# Designing a helical minibinder against an Actinomadura SCP2 protein

The target is an SCP2 domain-containing protein from Actinomadura, and the sequence used here may be just one domain of it. The site lies near the C-terminal end of that sequence, on a largely hydrophobic helical surface bordered by polar side chains and loops.

Target sequence: MSEIVIPDLDDAGEVERFLDRIGGPDDLRALLDAPGVDDPAIDAFVDAAGPSRVLDRLFAIMGERFVPERAGDAAGVVQWSVGTPSGVFTYHVAIADGRARGERGAYTGAVVSLRISAPDLLRLCAGRLHPVTGFTSGKIELQGDMMFGARLSGWFDH

Starting binder, 64 residues: SFEEFLRRFQKMRRELRRQVEKAERRAEEQGDPDARELIEKLDQAFIQFAEQYQRLWKRYRRSQ

A model of the two together, with the target as the first chain:
């Protein structure tokens, strides 16, 4: 997927097949490098492919970038509120036993909550937006255990 | 007061932003930024910020 051609968003089959081929950060970076890909273009793609379908993929990619050696025996749940034009989608990422697993839905016991737009989440998963850069620019709003949130950024390969 | 906490928090966030921007400019000036070195510097800055935040939060809680 290193040579990305943006699908015709009016062709649902082409959009679905395109999404099915996105397997990792390299594919996300190739998408971001394609001509004309900006926040509106990403939002339009997310809407066309289905927000939950795209977000499921992005959180799966995030989980695969988790580096167990950096996290040690850390454990906790981070709640993610992802903004799209059609609404806010909530996911939680559970860090435990050397794994980071993302699932749909809120989590009452989350130690950190954060808000991010879908385009910025895509950039984060692609390694094009560092968590601290997002935090200081207002692209990522972080609440809760600030130390856990800061350490979290170091547990993922960028 | 909570207002004092917020004022100090915003000052800390602005200082962190300046550190991040400086590190990013330095990496860019070296041609093709070394993503690993830049990422390590950003991670360290974030941890230091979080430590300062914990101290600020503890002081605020004690003043309540």
């Amino acid at each position: 997927m290193s040579e990305i051609v943006i699908p015709d968003l009016d062709d649902a089959g082409e959009v679905e097949r395109f999404l099915d081929r996105i397997g990792g950060p390299d594919d996300l970076r190739a998408l971001l490098d394609a001509p004309g890909v900006d926040d509106p273009a990403i939002d339009a793609f997310v809407d066309a492919a289905g927000p939950s379908r795209v977000l499921d993929r992005l959180f799966a990619i995030m989980g695969e970038r988790f580096v167990p050696e950096r996290a040690g025996d850390a454990a906790g749940v981070v709640q993610w509120s992802v903004g799209t034009p059609s609404g806010v989608f909530t996911y939680h990422v559970a860090i435990a036993d050397g794994r980071a697993r993302g699932e749909r839905g809120a989590y009452t016991g989350a130690v950190v909550s954060l808000r991010i737009s879908a385009p910025d989440l895509l950039r984060l998963c692609a390694g094009r937006l560092h968590p601290v850069t997002g935090f200081t620019s207002g692209k990522i709003e972080l609440q809760g255990d600030m130390m856990f949130g800061a350490r979290l950024s170091g547990w993922f390969d960028h | 007061s909570f207002e004092e906490f917020l004022r100090r928090f915003q000052k800390m966030r602005r200082e962190l932003r300046r550190q991040v921007e400086k590190a990013e400019r330095r990496a860019e000036e070296q041609g093709d930024p070394d993503a690993r070195e830049l990422i390590e510097k950003l991670d360290q800055a974030f941890i230091q910020f979080a430590e300062q935040y914990q101290r600020l939060w503890k002081r605020y809680r004690r003043s309540q």

All structures and binding outcomes here are computational estimates, and none has been measured.

In the starting model, binder helix 1 runs along target V132, T133, F135 and T136. Binder helix 2 stretches from the target's loop histidines, H130 and H158, past V132, F135 and A150 to M146 and M147. Each mutant is made from, and compared with, the best design so far, which I call the reference.

## Beside target T136 and A150, and the start of helix 2

R17Q is predicted to be harmful. Binder R17, on helix 1, rests against target T136, and glutamine keeps that contact. The contacts alone don't explain the loss, although the longer arginine may cover the threonine better. R17 stays.

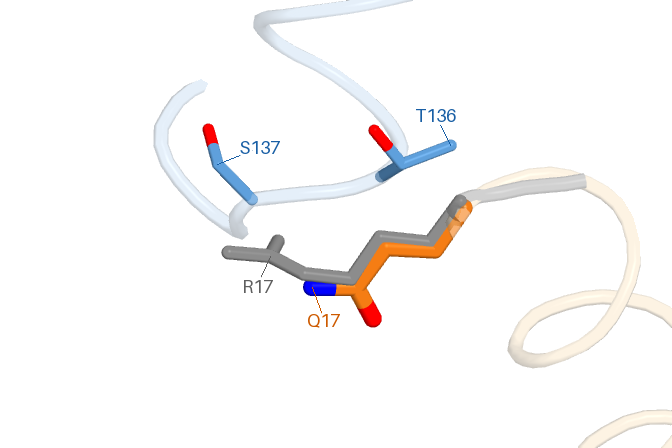
R17Q beside target T136 and S137, with the old side chain in gray, the new one in orange and target residues in blue. The close-ups each come from a single predicted structure, whose polar contacts are dashed; the text follows the consensus of the predictions, so the two can differ.

I47Y is predicted to be very harmful. On helix 2, the original isoleucine lies against target A150 and R151, whereas the tyrosine mutant has no reliably modelled binding position. A long, rigid aromatic ring may simply not fit so close to the target helix.

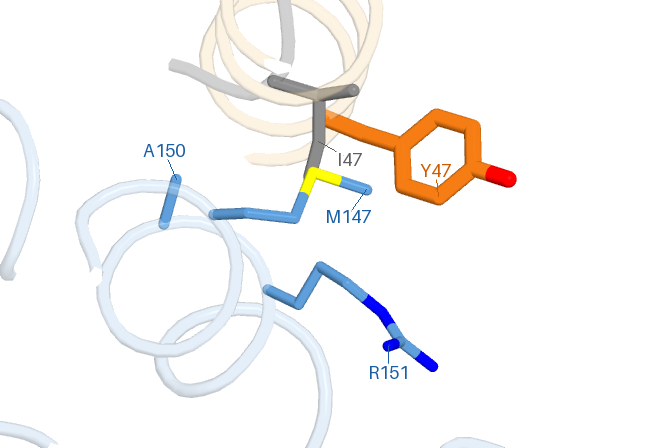
I47Y with target M147, A150 and R151.

R36Q is predicted to be harmless, leaving things about where they were. Neither side chain at this early position of helix 2 makes a lasting contact with the target, which probably explains the indifference. The starting design remains the reference.

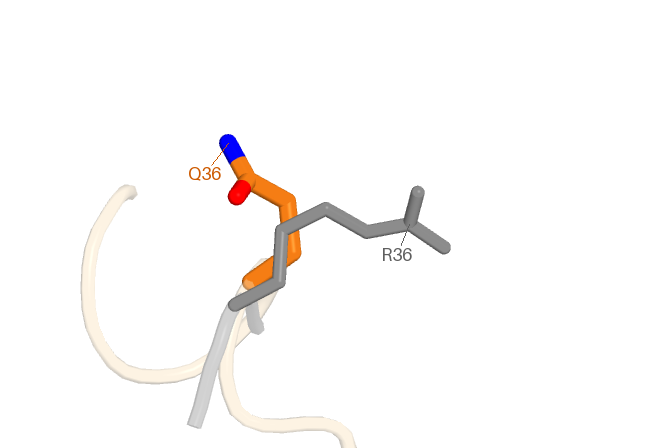
R36Q, with no target residue near enough to be drawn.

## The surface around target F135

For R13K/A50E, the prediction is very harmful. Binder R13, on helix 1, leans on target F135, hydrogen bonds to its backbone and forms a salt bridge with target E141. Binder A50, on helix 2, sits against target M146 and M147. The mutant cannot be placed with confidence. Lysine could weaken the polar contacts, and glutamate would push a charge against two methionines, but this pair doesn't separate the effects.

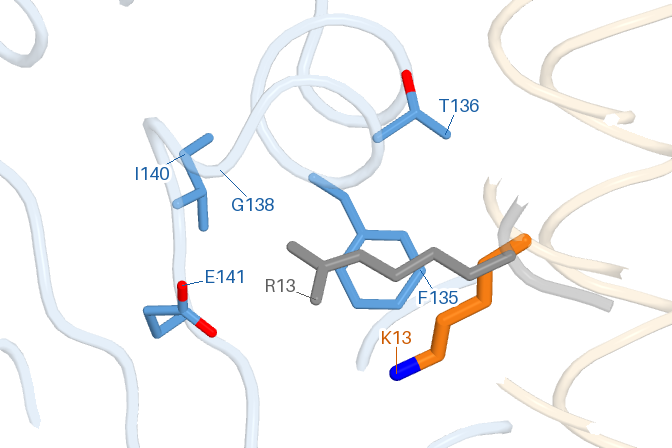
R13K laid onto the earlier design's pose, near target F135, T136 and E141.

V20A/F46D is also predicted to be very harmful. Binder V20, on helix 1, touches target V132 and T133, while binder F46, on helix 2, nestles among target V132, F135, A150 and S153. No dependable complex emerges for the mutant. Both substitutions remove hydrophobic surface, and burying aspartate in place of an aromatic ring is probably costly, though neither change is tested alone.

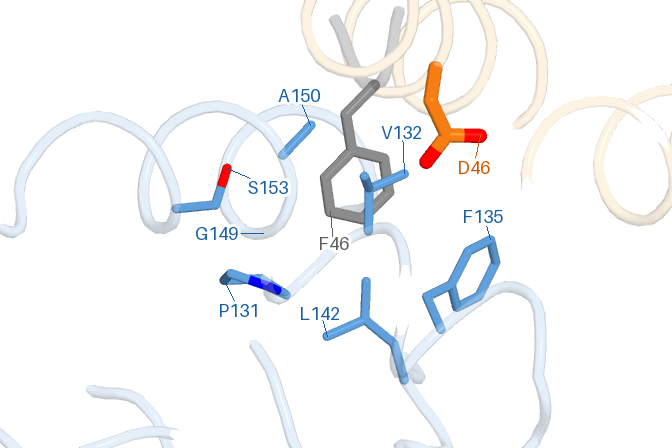
F46D laid onto the earlier design's pose, among target V132, F135, A150 and S153.

## The two ends of the helix 2 interface

I39H is predicted to be helpful. Binder I39 lies against target H130 and H158, and histidine keeps the same partners, so no new contact accounts for the gain. A plausible reading is that a polar side chain suits this histidine-lined edge better than a purely hydrophobic one. The I39H mutant becomes the reference.

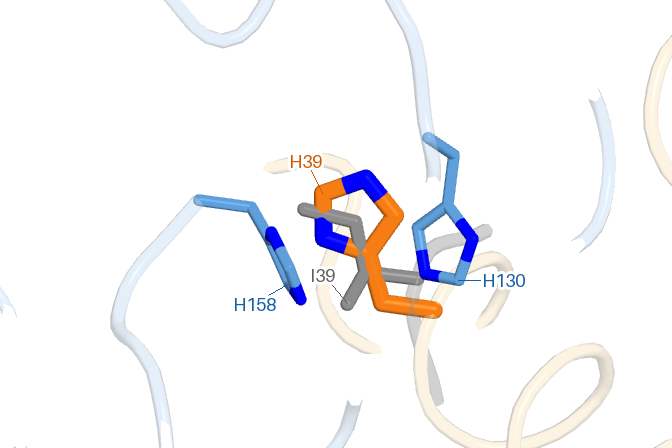
I39H beside target H130 and H158.

Q54E is predicted to be severely harmful. Toward the other end of helix 2, binder Q54 contacts target M147, and with glutamate the model finds no convincing arrangement. The two side chains are nearly the same shape, which points to the added charge or the lost amide. A carboxylate is expensive to strip of water, and methionine offers little in return.

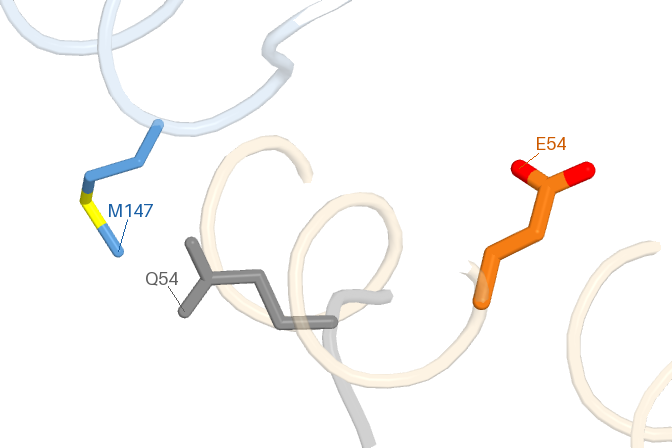
Q54E laid onto the earlier design's pose, next to target M147.

## Helix 1 and the neighboring face of helix 2

R17N comes out as very harmful in the prediction. In the current reference, binder R17 reaches target T136 and S137, but the asparagine mutant has no trustworthy placement. Glutamine and asparagine both remove the positive charge, and the shorter one fares worse. That suggests reach matters here, although the two were made from different references.

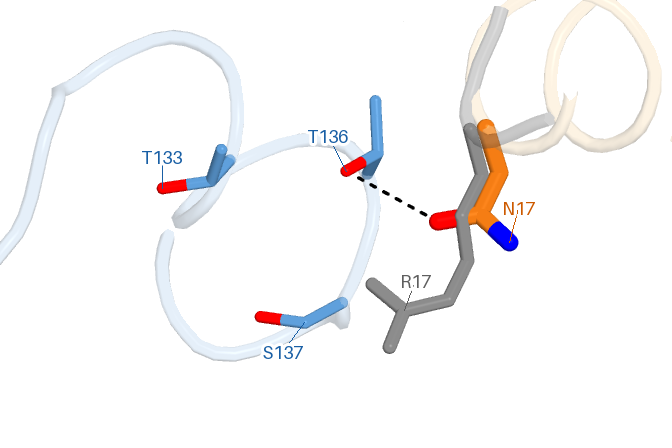
R17N with target T133, T136 and S137.

E24F/A50I is predicted to be very harmful. Binder E24, on helix 1, hydrogen bonds to target T133, and binder A50 fits against target M146 and M147. How the mutant would dock is uncertain. Phenylalanine cannot make that hydrogen bond, and branched isoleucine may hold the helix away from the methionines. Both A50 replacements so far are larger than alanine, hinting at a tight space, but each has a companion substitution.

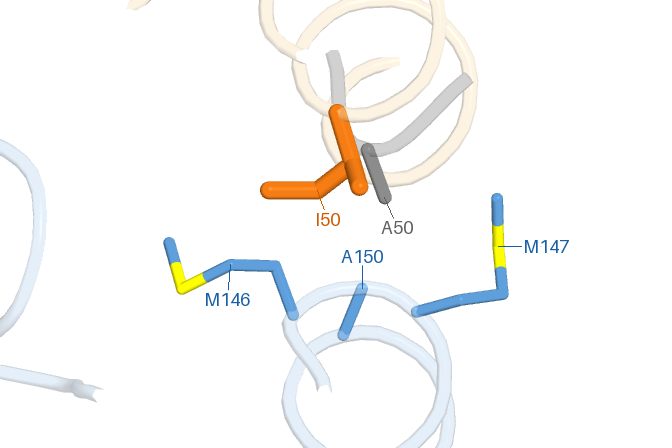
A50I with target M146, M147 and A150.

L16Q/F49I is likewise predicted to be very harmful. Binder L16, on helix 1, covers target V132, F135 and T136, while binder F49, on helix 2, spans target F135 and M146. The mutant gives no reliable bound model. Making one side chain polar and shrinking the other probably erodes the hydrophobic cover around target F135, with each one's share unknown. The reference still carries only I39H.

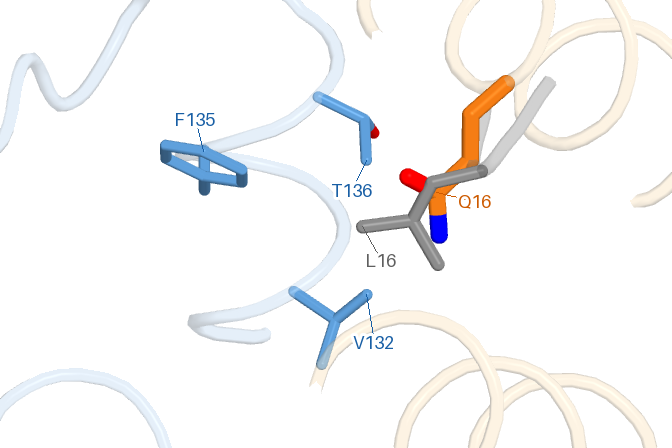
L16Q with target V132, F135 and T136.

R13K/D43N is predicted to be helpful. In the reference, binder R13 touches target F135 and T136 and pairs with target E141, whereas lysine keeps only the F135 contact. On helix 2, binder D43 hydrogen bonds to target S153, and asparagine bonds to both S153 and H130.

An amide can donate as well as accept hydrogen bonds, which may suit this polar edge, though the gain belongs to the pair. The salt bridge appears dispensable here, making A50E the likelier culprit in R13K/A50E. Both substitutions join I39H in the reference.

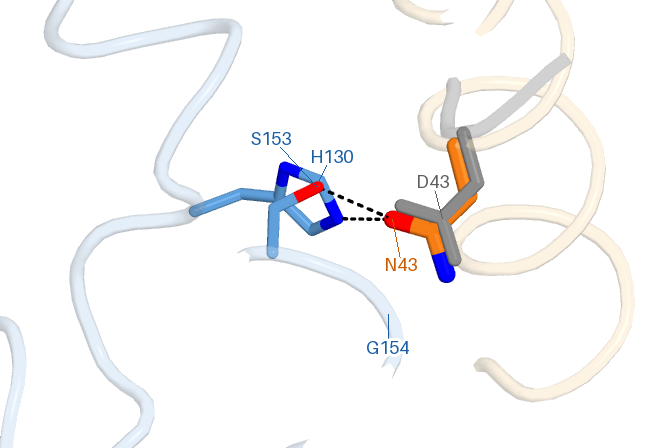
D43N with target H130, S153 and G154.

## From target V132 to the methionines

F46H/Y53I is predicted to be strongly harmful. Binder F46 occupies the patch formed by target V132, F135, A150 and S153, and binder Y53, further along helix 2, rests on target M146. The modelling cannot settle on a position for the mutant. Histidine is smaller and more polar than phenylalanine, and isoleucine lacks tyrosine's broad face. Together with V20A/F46D, this suggests that position 46 needs a hydrophobic ring, without proving it.

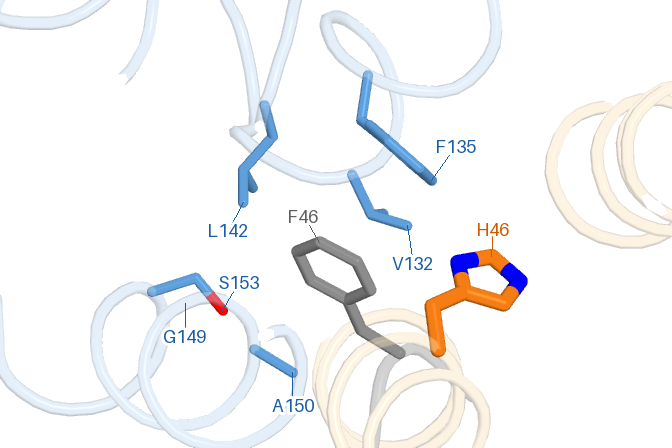
F46H laid onto the earlier design's pose, among target V132, F135, A150 and S153.

With V20L/H39Q, the predicted effect is harmful. Binder V20 contacts target V132 and T133, while leucine keeps V132 and trades T133 for T136. Binder H39 lies against target H130 and H158, while glutamine instead hydrogen bonds to H130. Either the bulkier leucine or the altered fit at the histidines could be responsible, and neither substitution is kept.

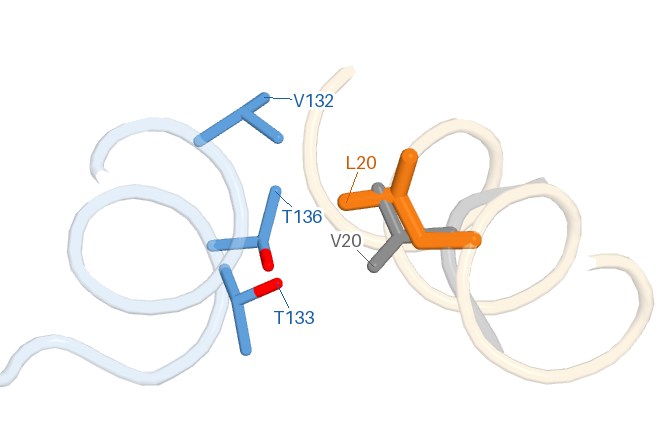
V20L with target V132, T133 and T136.

I47H/E51R is predicted to be very harmful. Binder I47 touches target M147, A150 and R151. Histidine loses M147, keeps the others and adds a hydrogen bond to the A150 backbone. One turn along helix 2, binder position 51 contacts target M147 as either glutamate or arginine. Elsewhere, binder H39 gains a hydrogen bond to target H130, binder N43 loses its own, and binder V20 comes away from target V132.

New hydrogen bonds evidently don't guarantee a better prediction. Poorer hydrophobic contact at 47, or an added positive charge in the vicinity of target R151, may outweigh them.

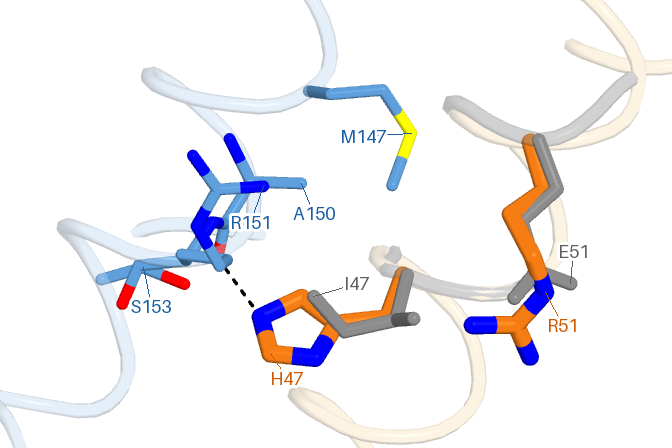
I47H/E51R with target M147, A150, R151 and S153.

## The early turns of each binder helix

E40D is predicted to be harmless, with no real change either way. Neither acid at this helix 2 position engages the target consistently, and the charge is preserved, so there is presumably little to disturb. The reference keeps E40.

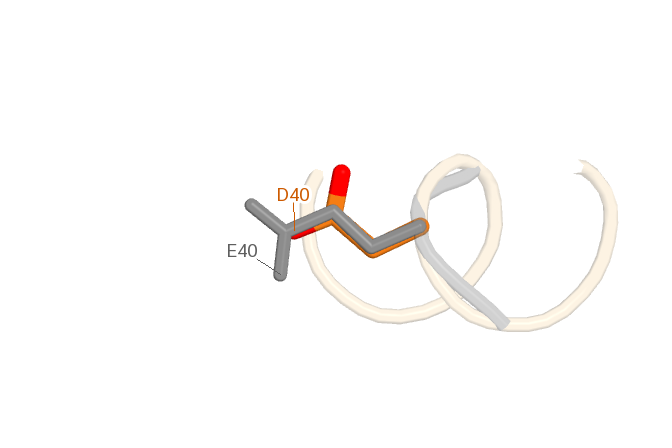
E40D, with no target residue within drawing range.

F9H/L16F is predicted to be very harmful. On helix 1, binder F9 only grazes target F135 and M146, whereas binder L16 sits against target V132, F135 and T136. No credible docking is found for the mutant. Phenylalanine may be too bulky at 16 despite being hydrophobic, or histidine at 9 may unsettle the binder's own packing.

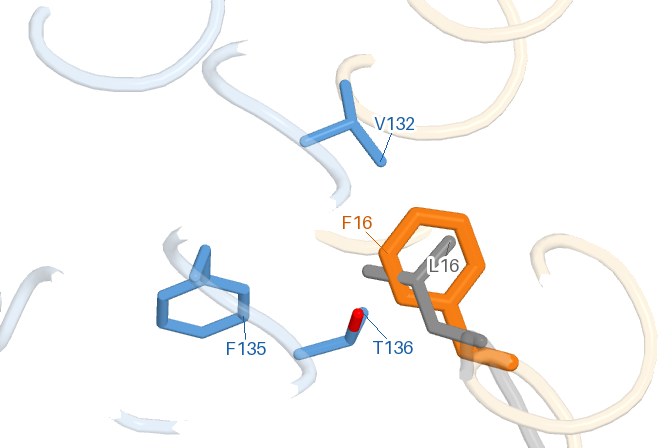
L16F with target V132, F135 and T136.

A35P/H39S is predicted to be helpful. Binder position 35 has no persistent target contact as alanine or proline. At binder position 39, serine replaces histidine's contacts with target H130 and H158 with a hydrogen bond to H130. Meanwhile, binder L16 and V20 lose contact with target V132, and binder N43 loses its bond to target H130.

These contacts don't readily explain a gain. Proline may stabilize the start of helix 2, or a small polar residue may fit better beside the loop. Glutamine at 39 also bonds to H130 in a mutant that fares worse, so that bond is no assurance by itself. Both substitutions are carried forward.

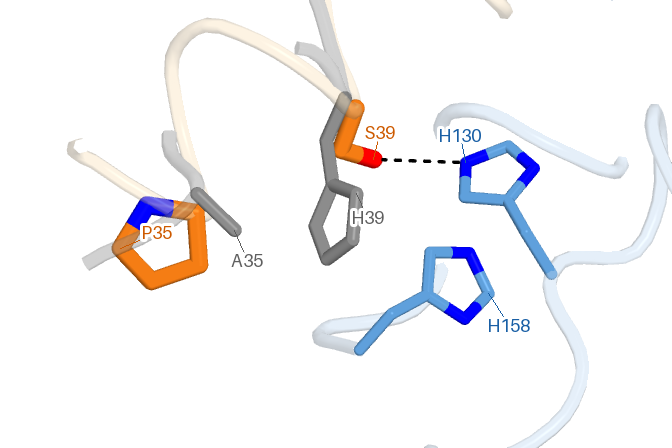
A35P/H39S with target H130 and H158.

## The whole interface

The best design overall is R13K/A35P/I39S/D43N relative to the start. It is predicted to bind far better than the starting design, and its interface is modelled with confidence. One possible blemish is that binder R36 sits near another positive charge, target R70.

Final sequence: SFEEFLRRFQKMKRELRRQVEKAERRAEEQGDPDPRELSEKLNQAFIQFAEQYQRLWKRYRRSQ

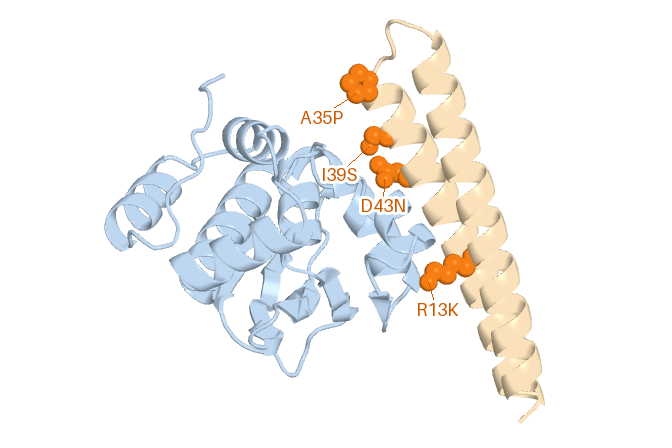
The final complex, with the target in pale blue, the binder in pale orange and side chains that differ from the start as orange spheres.

The predictions favor a binder that preserves a closely fitted hydrophobic center. That means binder L16, F46 and F49 around target F135, an aliphatic I47 against target A150 and R151, and a small A50, aromatic Y53 and neutral Q54 along target M146 and M147. On helix 1, they favor a long R17 over target T136, with a compact V20 and a hydrogen-bonding E24 at target T133. Of these, positions 17, 47 and 54 are supported by single substitutions, while the rest are inferred from pairs.

The room for predicted improvement seems to lie mainly at the polar edge, where binder S39 and N43 offer uncharged hydrogen-bonding groups to target H130 and S153, in the company of P35 and K13. The predictions argue against negative charge at binder positions 50 and 54, extra bulk at 16, 47 or 50, a shorter neutral side chain at 17, and polar replacements in the hydrophobic center.